Engineer: The target is a NUDIX hydrolase from Bifidobacterium catulorum, possibly just one domain, and the binder is an antibody Fv.

Target: MAKKQTQPTKFASLDTRDLPVVREYSAGGLIFDKDGRVAIIARHSRSGHLEWCLPKGHIEKGETPEQTAVREVHEETGILGEVITSIATIDYWFTGTAQRVHKLVHHYALRMIGGELTVEGDPDHEAEDAIWVDFDDLNDVLSYPNERRIAWLYARKHRK

Starting design: VH: QVQLQQSGPELVRPGVSVKISCKGSGHNFTKSYIHWVRQSHVKSLEWIGVILTEDGETNYNQRFKGKATMTVDKSSSTAYLELARLTSEDSAIYYCSRQDIGKRPPTYYWGQGTTLTVSS VL: DIMLTQSPLSLPVSLGDQASISCRSSQGSPHPKLNRFLEWYLQKPGQSPKLLIYKVSNRYSGVPDRFSGSGSGTDFILKISRVEAEDLGVYYCFQRFQETLTFGGGTKLEIK

Computed backbone of the complex, before any changes:
């Protein structure tokens, strides 16, 4: 256990460089229906409000990132999809109280091949709702800048 | 039948602090959000904030930052609301509300309320 | 922060009447589908609030089908098709759209 410092002249900051690193690997992406709409889900943020985001989740042992994207899209949206292409992989860091977390998220474009929109198939019940939105509305509706960037990258490569 | 039991009423003078408890039961306490809400005859229901019981992460209504502090003791399944530098405007009934994570349909429980009276 | 404005503030009724309560948010997403996390609560005298409707239109467990919710964008309505004595009390809307969650000011449903 580290000794607590009690010096009075300065606020001590948390020194996060000594925290253990945990790596989290996830996959998900843009799931398109036949009309070019994309399914998005609502989740509680860690602070308890609802944010709209792309379906994604942790890669399980023995899965490829593509297999994870198909599974997580199906679990969280009810839509059975198949991967069309990779869009981008995004990595970032955040620091918790006990650890530093390195997140790597593989994002794919998927097309719908079956299913119906529902959140009832999510075994962890992390998705509170799922809706279809037009692709062109994603920049206005996605809560996270990195996911808005995924939509932008896809548009540059594959849409006019 | 009570799923959240709150501490009893408080009668205090202005300027002091008070700590209200909300004791939960059941298997899912560590998999929930605890919301704090107050109710006065002047402003009706006001959302104070929410705490995630798993790790203590909080989101406060800006109006209550510096006034309210939410904490959780996982070992006793108890959430706490501490209110600082009380004034008569803080007189209200304070509720905790538990929202279980991962339930379909959503599952919400409310405490019975804790009446706080701040009088000179 | 979102302000939720309820109207009317007081709604006097006779038993068996239809009642309609409005909740309007000061802000909303430009995309109407995103404003889906709107709840309705009933608080009877001396009791804690109890959830009636979640996600605009879904009745909570045990809530009679005479209660219905609707709305989109910034405008939401709770309807009671035939008011019963057990329905009397104060109705609140509550939004989960944004980081700061807020209640409406309340509508008291009371006997004429």
């Amino acid at each position: 256990m580290a000794k607590k410092q009690t010096q009075p002249t300065k606020f001590a900051s948390l020194d996060t460089r000594d925290l253990p690193v945990v790596r989290e690997y996830s996959a998900g992406g843009l799931i398109f229906d036949k009309d070019g709409r994309v399914a998005i889900i609502a989740r509680h943020s860690r602070s308890g409000h609802l944010e709209w985001c792309l379906p994604k989740g942790h890669i399980e042992k023995g899965e490829t990132p593509e297999q994870t994207a198909v599974r997580e899209v199906h679990e969280e949206t009810g839509i059975l999809g198949e991967v069309i292409t990779s869009i981008a992989t995004i990595d970032y860091w955040f620091t918790g109280t006990a650890q530093r977390v390195h997140k790597l998220v593989h994002h794919y474009a998927l097309r719908m091949i079956g299913g119906e929109l529902t959140v009832e198939g999510d075994p962890d019940h992390e998705a509170e709702d799922a809706i279809w939105v037009d692709f062109d509305d994603l920049n206005d509706v996605l809560s996270y800048p990195n996911e808005r960037r995924i939509a932008w990258l896809y548009a540059r490569k594959h849409r006019k | 039948q009570v799923q959240l039991q709150q501490s009893g009423p408080e009668l205090v003078r202005p300027g002091v602090s008070v700590k209200i408890s909300c004791k939960g039961s059941g298997h899912n306490f560590t998999k929930s959000y605890i919301h704090w809400v107050r109710q006065s005859h002047v402003k009706s229901l006001e959302w104070i904030g929410v705490i995630l019981t798993e790790d203590g992460e909080t989101n406060y209504n800006q109006r209550f930052k510096g006034k309210a502090t939410m904490t959780v003791d996982k070992s006793s399944s108890t959430a706490y609301l501490e209110l600082a530098r009380l004034t008569s405007e803080d007189s209200a009934i304070y509720y905790c509300s538990r929202q279980d994570i991962g339930k379909r349909p959503p599952t919400y429980y409310w405490g019975q309320g804790t009446t706080l009276t701040v009088s000179s | 922060d979102i302000m939720l404005t309820q109207s009317p503030l007081s709604l006097p009724v006779s038993l068996g009447d239809q009642a309609s309560i409005s909740c309007r948010s000061s802000q909303g997403s430009p995309h109407p589908k995103l404003n889906r996390f709107l709840e309705w609560y009933l608080q009877k005298p001396g009791q804690s609030p109890k959830l009636l409707i979640y996600k605009v239109s879904n009745r909570y467990s045990g809530v009679p089908d005479r209660f219905s919710g609707s709305g989109s964008g910034t405008d939401f309505i709770l309807k009671i098709s035939r008011v019963e004595a057990e329905d009397l009390g104060v109705y609140y809307c509550f939004q989960r759209f944004q980081e700061t969650l807020t209640f409406g000011g309340g509508t008291k449903l009371e006997i004429k």

Where is the site?

Analyst: It spans the target's H44–W52 stretch, the region around H125–I131, and a helix carrying D137 and V141. HC and LC mark the binder's heavy and light chains, each numbered sequentially; unprefixed residues are the target's. Structures and outcomes here are all computed from a model's assessment of the interface, not measured.

Engineer: What do HC Y33N, HC D55A and HC R104K do?

Analyst: The variant ranks far worse, with no reliable placement on the target. HC Y33 lay against H44 and G48, HC D55 formed a salt bridge with R46, and HC R104 hydrogen-bonded to A127's backbone. Losing the ring or the acid could matter.

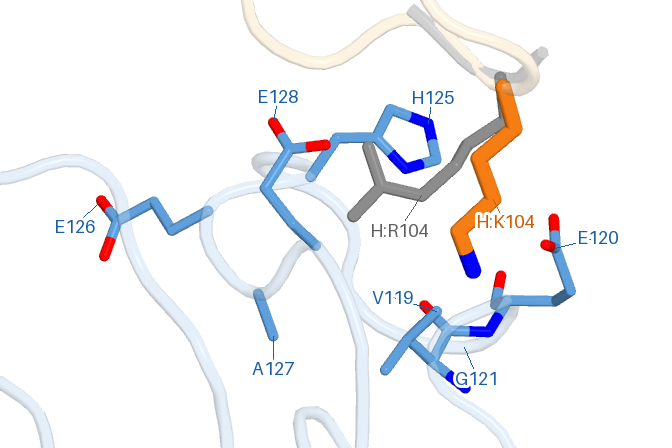
HC R104K near H125 and A127, overlaid on the earlier pose, with the old side chain gray, the new orange and target residues blue. Dashes in these pictures mark polar contacts in a single prediction; only those that persist from model to model count as bonds in the text.

Engineer: And HC V50K, LC L34V and LC R36K?

Analyst: That ranks far worse, and its pose is uncertain. LC L34 covered W52 and V141, while LC R36 lay along W52 and I131 and paired with D129. Valine reaches less far, and lysine lacks arginine's flat tip.

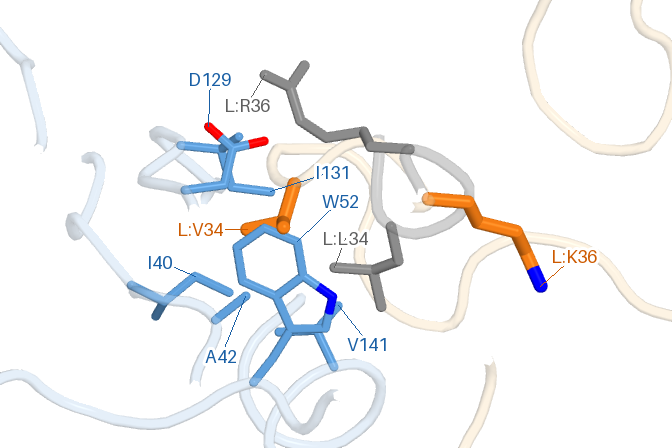
LC L34V and LC R36K near W52, D129 and V141, overlaid on the earlier pose.

Engineer: How about HC E57N, LC F37L and LC E99S?

Analyst: It ranks far worse, without a dependable pose. LC F37 nestled among A42, L50, W52 and D129, a space leucine may underfill. HC E57's salt bridge to R46 is also forfeited.

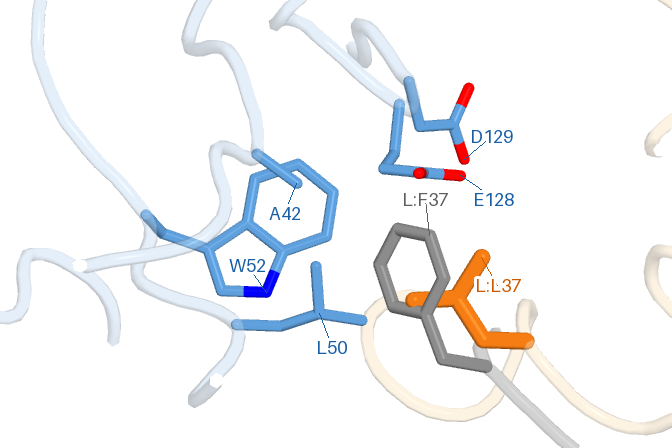
LC F37L beside A42, L50 and W52.

Engineer: Next, HC T58S, LC L34K and LC R36F?

Analyst: This also ranks far worse, and the model cannot place it reliably. Lysine brings charge where leucine met hydrophobic W52 and V141, and phenylalanine cannot pair with D129.

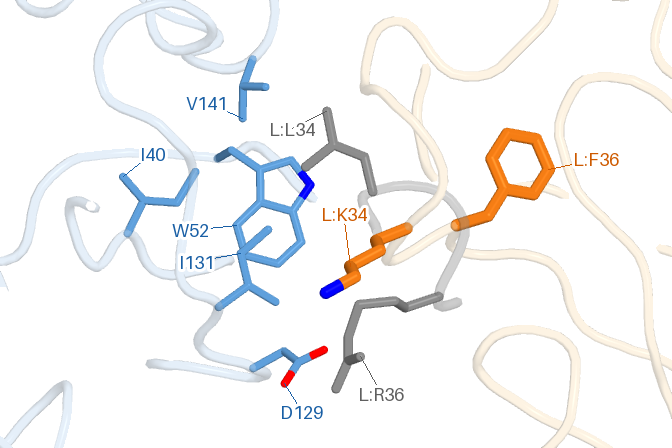
LC L34K and LC R36F near W52, D129 and V141.

Engineer: What about HC D55E, LC L34P and LC R96S?

Analyst: They rank far worse, leaving the pose unresolved. Glutamate keeps the charge that faced R46, but proline may distort the loop over W52, and serine lacks the length with which LC R96 reached L50.

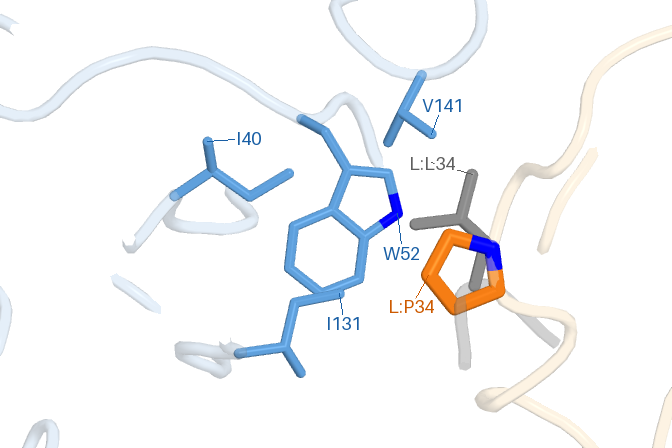
LC L34P near W52 and V141.

Engineer: LC L34R, LC E99Q and LC L101A?

Analyst: The variant ranks far worse, with no trustworthy pose. LC E99 rested against H49, which LC L101 only grazed. My suspicion falls on arginine's charge beside hydrophobic V141.

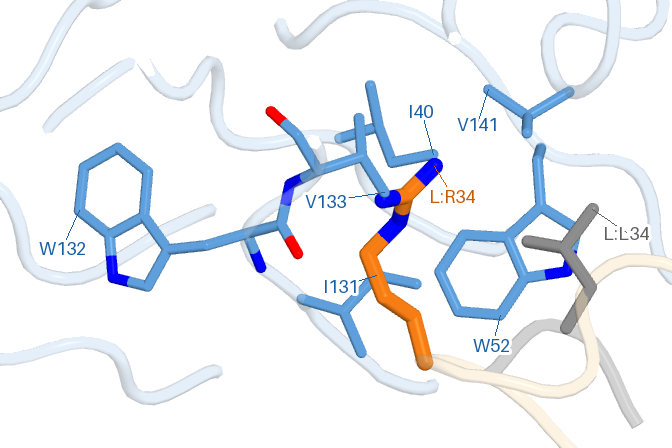
LC L34R near W52 and V141, overlaid on the earlier pose.

Engineer: Suppose we combine HC Y33E, HC R104N and LC F37L?

Analyst: That ranks far worse, and no clear arrangement emerges. The aromatic rings against H44 and W52 both go, and asparagine is probably too short to reach A127.

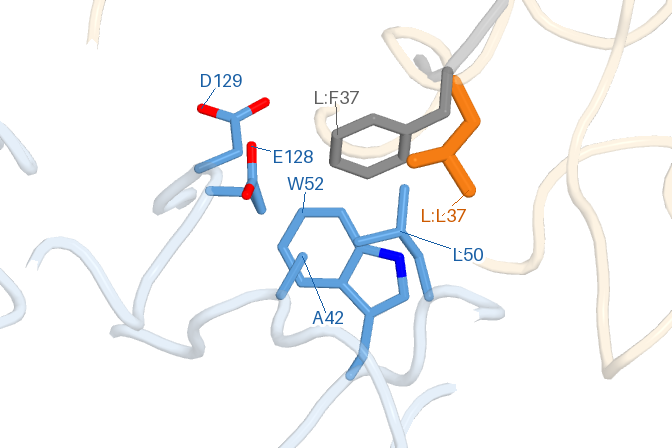
LC F37L near L50 and W52, overlaid on the earlier pose.

Engineer: And LC L34E, LC R36H and LC E99F?

Analyst: Again it ranks far worse, its placement in doubt. An acid replaces the leucine on W52, while mostly neutral histidine is an unlikely substitute for arginine opposite D129.

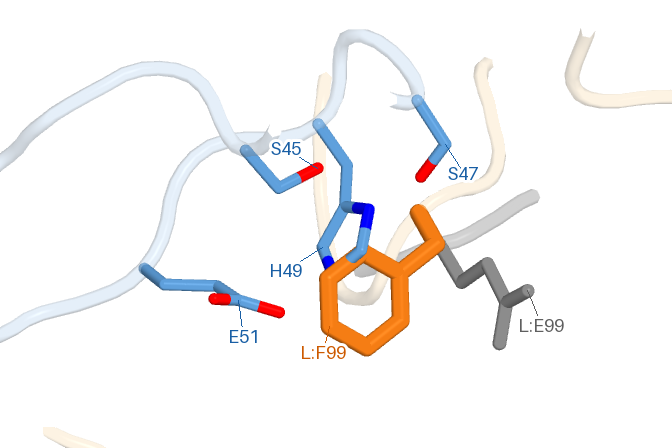
LC E99F near S47 and H49, overlaid on the earlier pose.

Engineer: What happens with HC G102N, LC F37D and LC K55R?

Analyst: The result ranks far worse and lacks a credible pose. Aspartate removes the ring beside L50 and W52 and may repel D129. Whether arginine keeps LC K55's hydrogen bond to E128's backbone is unknown.

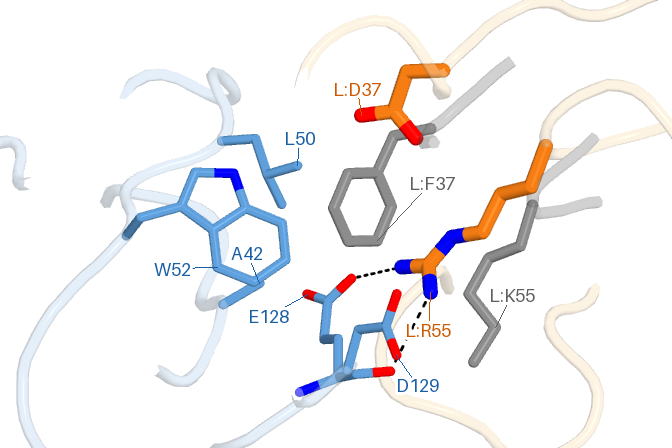
LC F37D and LC K55R near W52, E128 and D129.

Engineer: How do HC Y33F, HC L52G and LC Q98G fare?

Analyst: They rank far better and become the best design so far. HC F33 keeps the ring against H44 and G48, giving up a hydrogen bond to S45's backbone. HC G52 skims R46, as leucine did. LC G98 gains a backbone hydrogen bond to H49, and LC F97 now meets L50 and W52, though HC N59 and LC E99 lose their packing. The glycines may let the loops settle closer, but no edit is isolated.

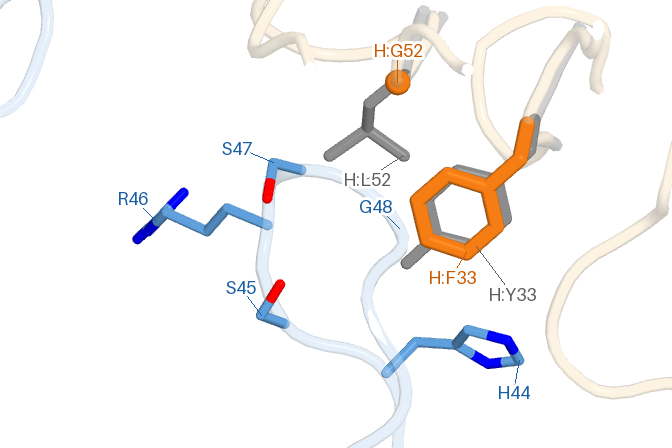
HC Y33F and HC L52G beside H44, R46 and G48.

Engineer: From there, HC E57K, HC G102H and LC H31Y?

Analyst: This ranks worse than the best design so far. HC K57 still touches R46 and S47, putting like charges together, and HC H102 finds no lasting partner. LC Y31 stays against D137 and V141 but loses histidine's hydrogen bond to D137. HC I101 gains contact with H44, while the LC G98 bond to H49 and LC R36's packing against W52 disappear.

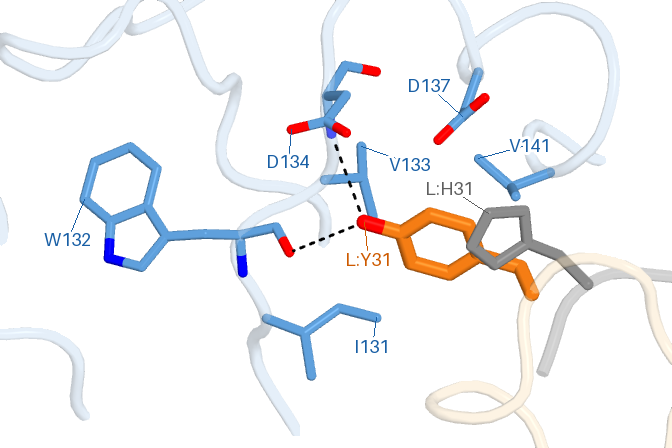
LC H31Y beside D137 and V141.

Engineer: What of HC G102F, LC L34M and LC F37Y?

Analyst: It ranks far worse, with no dependable pose. Even a hydroxyl may crowd LC F37's place by L50 and W52. Methionine reshapes the contact with V141, and phenylalanine adds bulk where glycine brushed D124 and H125.

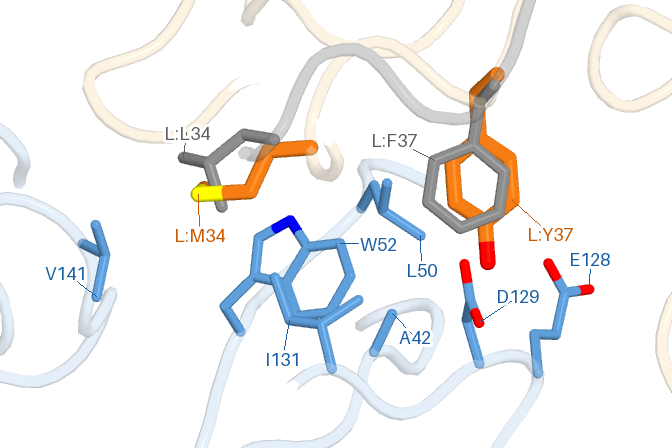
LC F37Y and LC L34M near L50, W52 and V141.

Engineer: And LC F37Y with LC K55F and LC G98A?

Analyst: That variant ranks far worse and cannot be placed confidently. Besides repeating the tyrosine, it removes LC K55, which by now pairs with D129 as well as bonding to E128's backbone. Alanine might also restrict the backbone that bonded to H49.

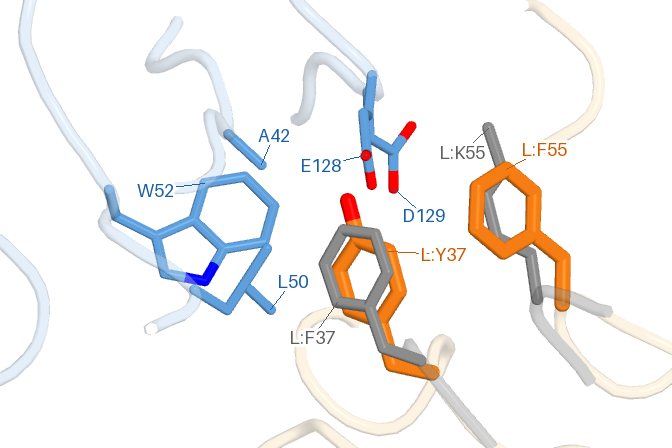
LC F37Y and LC K55F near W52, E128 and D129.

Engineer: Consider HC R104K, LC K33R and LC F97L.

Analyst: Together they rank worse. HC K104 still hydrogen-bonds to A127's backbone and to H125, and LC R33 keeps lysine's bond to W132's backbone. LC L97 only brushes L50 and W52, so losing the ring may outweigh new contacts with H49 from HC N59 and LC E99.

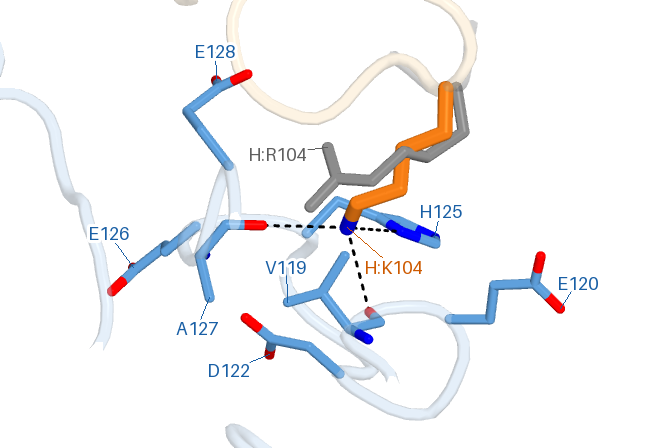
HC R104K near V119, H125 and A127.

Engineer: What about HC E57Q, LC H31N and LC L101Y?

Analyst: This ranks better, making it the best design so far. LC Y101 lies against H49 and hydrogen-bonds to L50's backbone, where leucine had no stable contact. HC Q57 stays beside R46 and S47. LC N31 keeps V141 but leaves D137, so that hydrogen bond looks dispensable. HC V50 now meets S47 and H49, and HC G52 bonds backbone to backbone with S47. The tighter hold on this stretch may offset lost backbone bonds to H125 and W132, and LC F97's lost contact with L50.

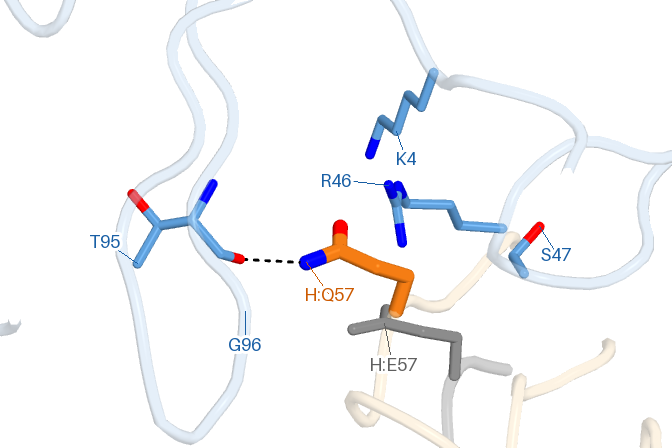
HC E57Q beside R46 and S47.

Engineer: Building on that, HC F33G, HC G56D and LC E99S?

Analyst: The variant ranks far worse, its pose unsettled. Glycine strips away the ring covering H44, S47 and G48, the likeliest cost. HC G56 had no consistent contact, and LC E99 bonded to H49 through its backbone.

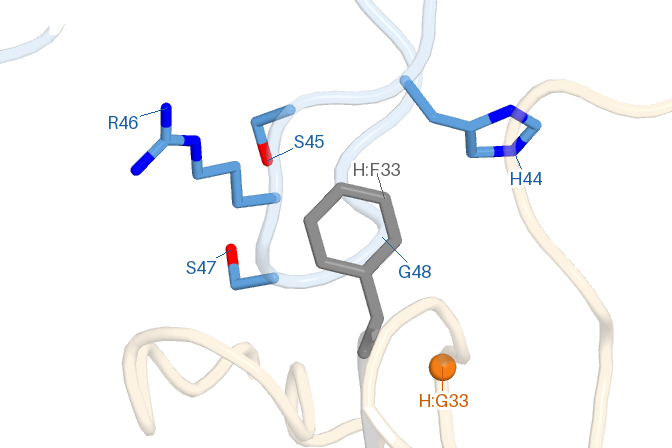
HC F33G near H44, S47 and G48.

Engineer: And HC F33Y, HC G52Q and LC N31Y?

Analyst: It ranks far worse, with no convincing placement. Glutamine may obstruct HC G52's close approach to S47. Both tyrosines appeared in earlier designs that held a pose, though their surroundings have since changed.

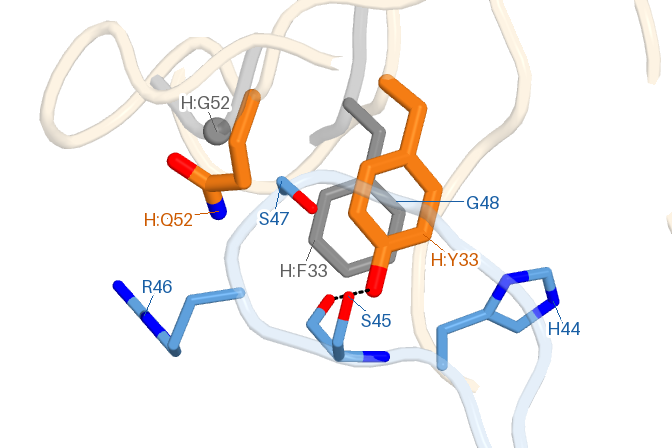
HC F33Y and HC G52Q near H44, S47 and G48.

Engineer: Which design comes out best overall?

Analyst: The one carrying HC Y33F, HC L52G, HC E57Q, LC H31N, LC Q98G and LC L101Y. It ranks far better than the start, with a confidently predicted interface.

Final design: VH: QVQLQQSGPELVRPGVSVKISCKGSGHNFTKSFIHWVRQSHVKSLEWIGVIGTEDGQTNYNQRFKGKATMTVDKSSSTAYLELARLTSEDSAIYYCSRQDIGKRPPTYYWGQGTTLTVSS VL: DIMLTQSPLSLPVSLGDQASISCRSSQGSPNPKLNRFLEWYLQKPGQSPKLLIYKVSNRYSGVPDRFSGSGSGTDFILKISRVEAEDLGVYYCFQRFGETYTFGGGTKLEIK

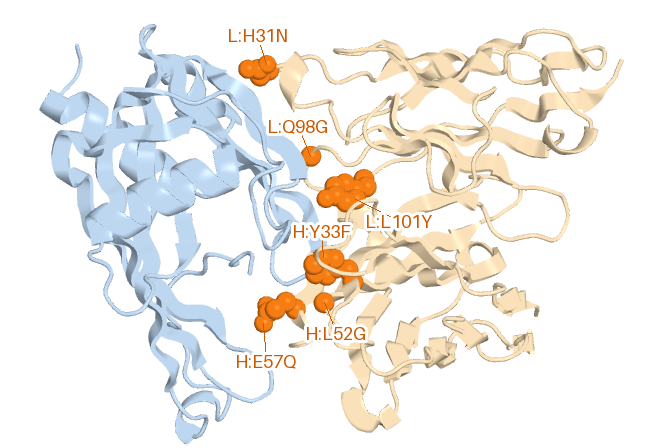
The final complex, with the target pale blue, the binder pale orange and the changed side chains as orange spheres.

Engineer: So what does this target want?

Analyst: The predictions favor hydrophobic cover for L50, W52 and V141 from LC L34 and LC F37, with basic LC R36 and LC K55 near D129. Along H44–L50 they favor aromatic rings at HC 33 and LC 101, glycines at HC 52 and LC 98 that make backbone hydrogen bonds, and acidic HC D55 opposite R46. A long basic side chain at HC 104 reaches H125 and A127.

They disfavor losing the ring at HC 33 or LC 97, enlarging those glycines, or replacing LC L34, LC R36 or LC F37, even conservatively. Because edits always come in groups, each single-position preference remains an inference.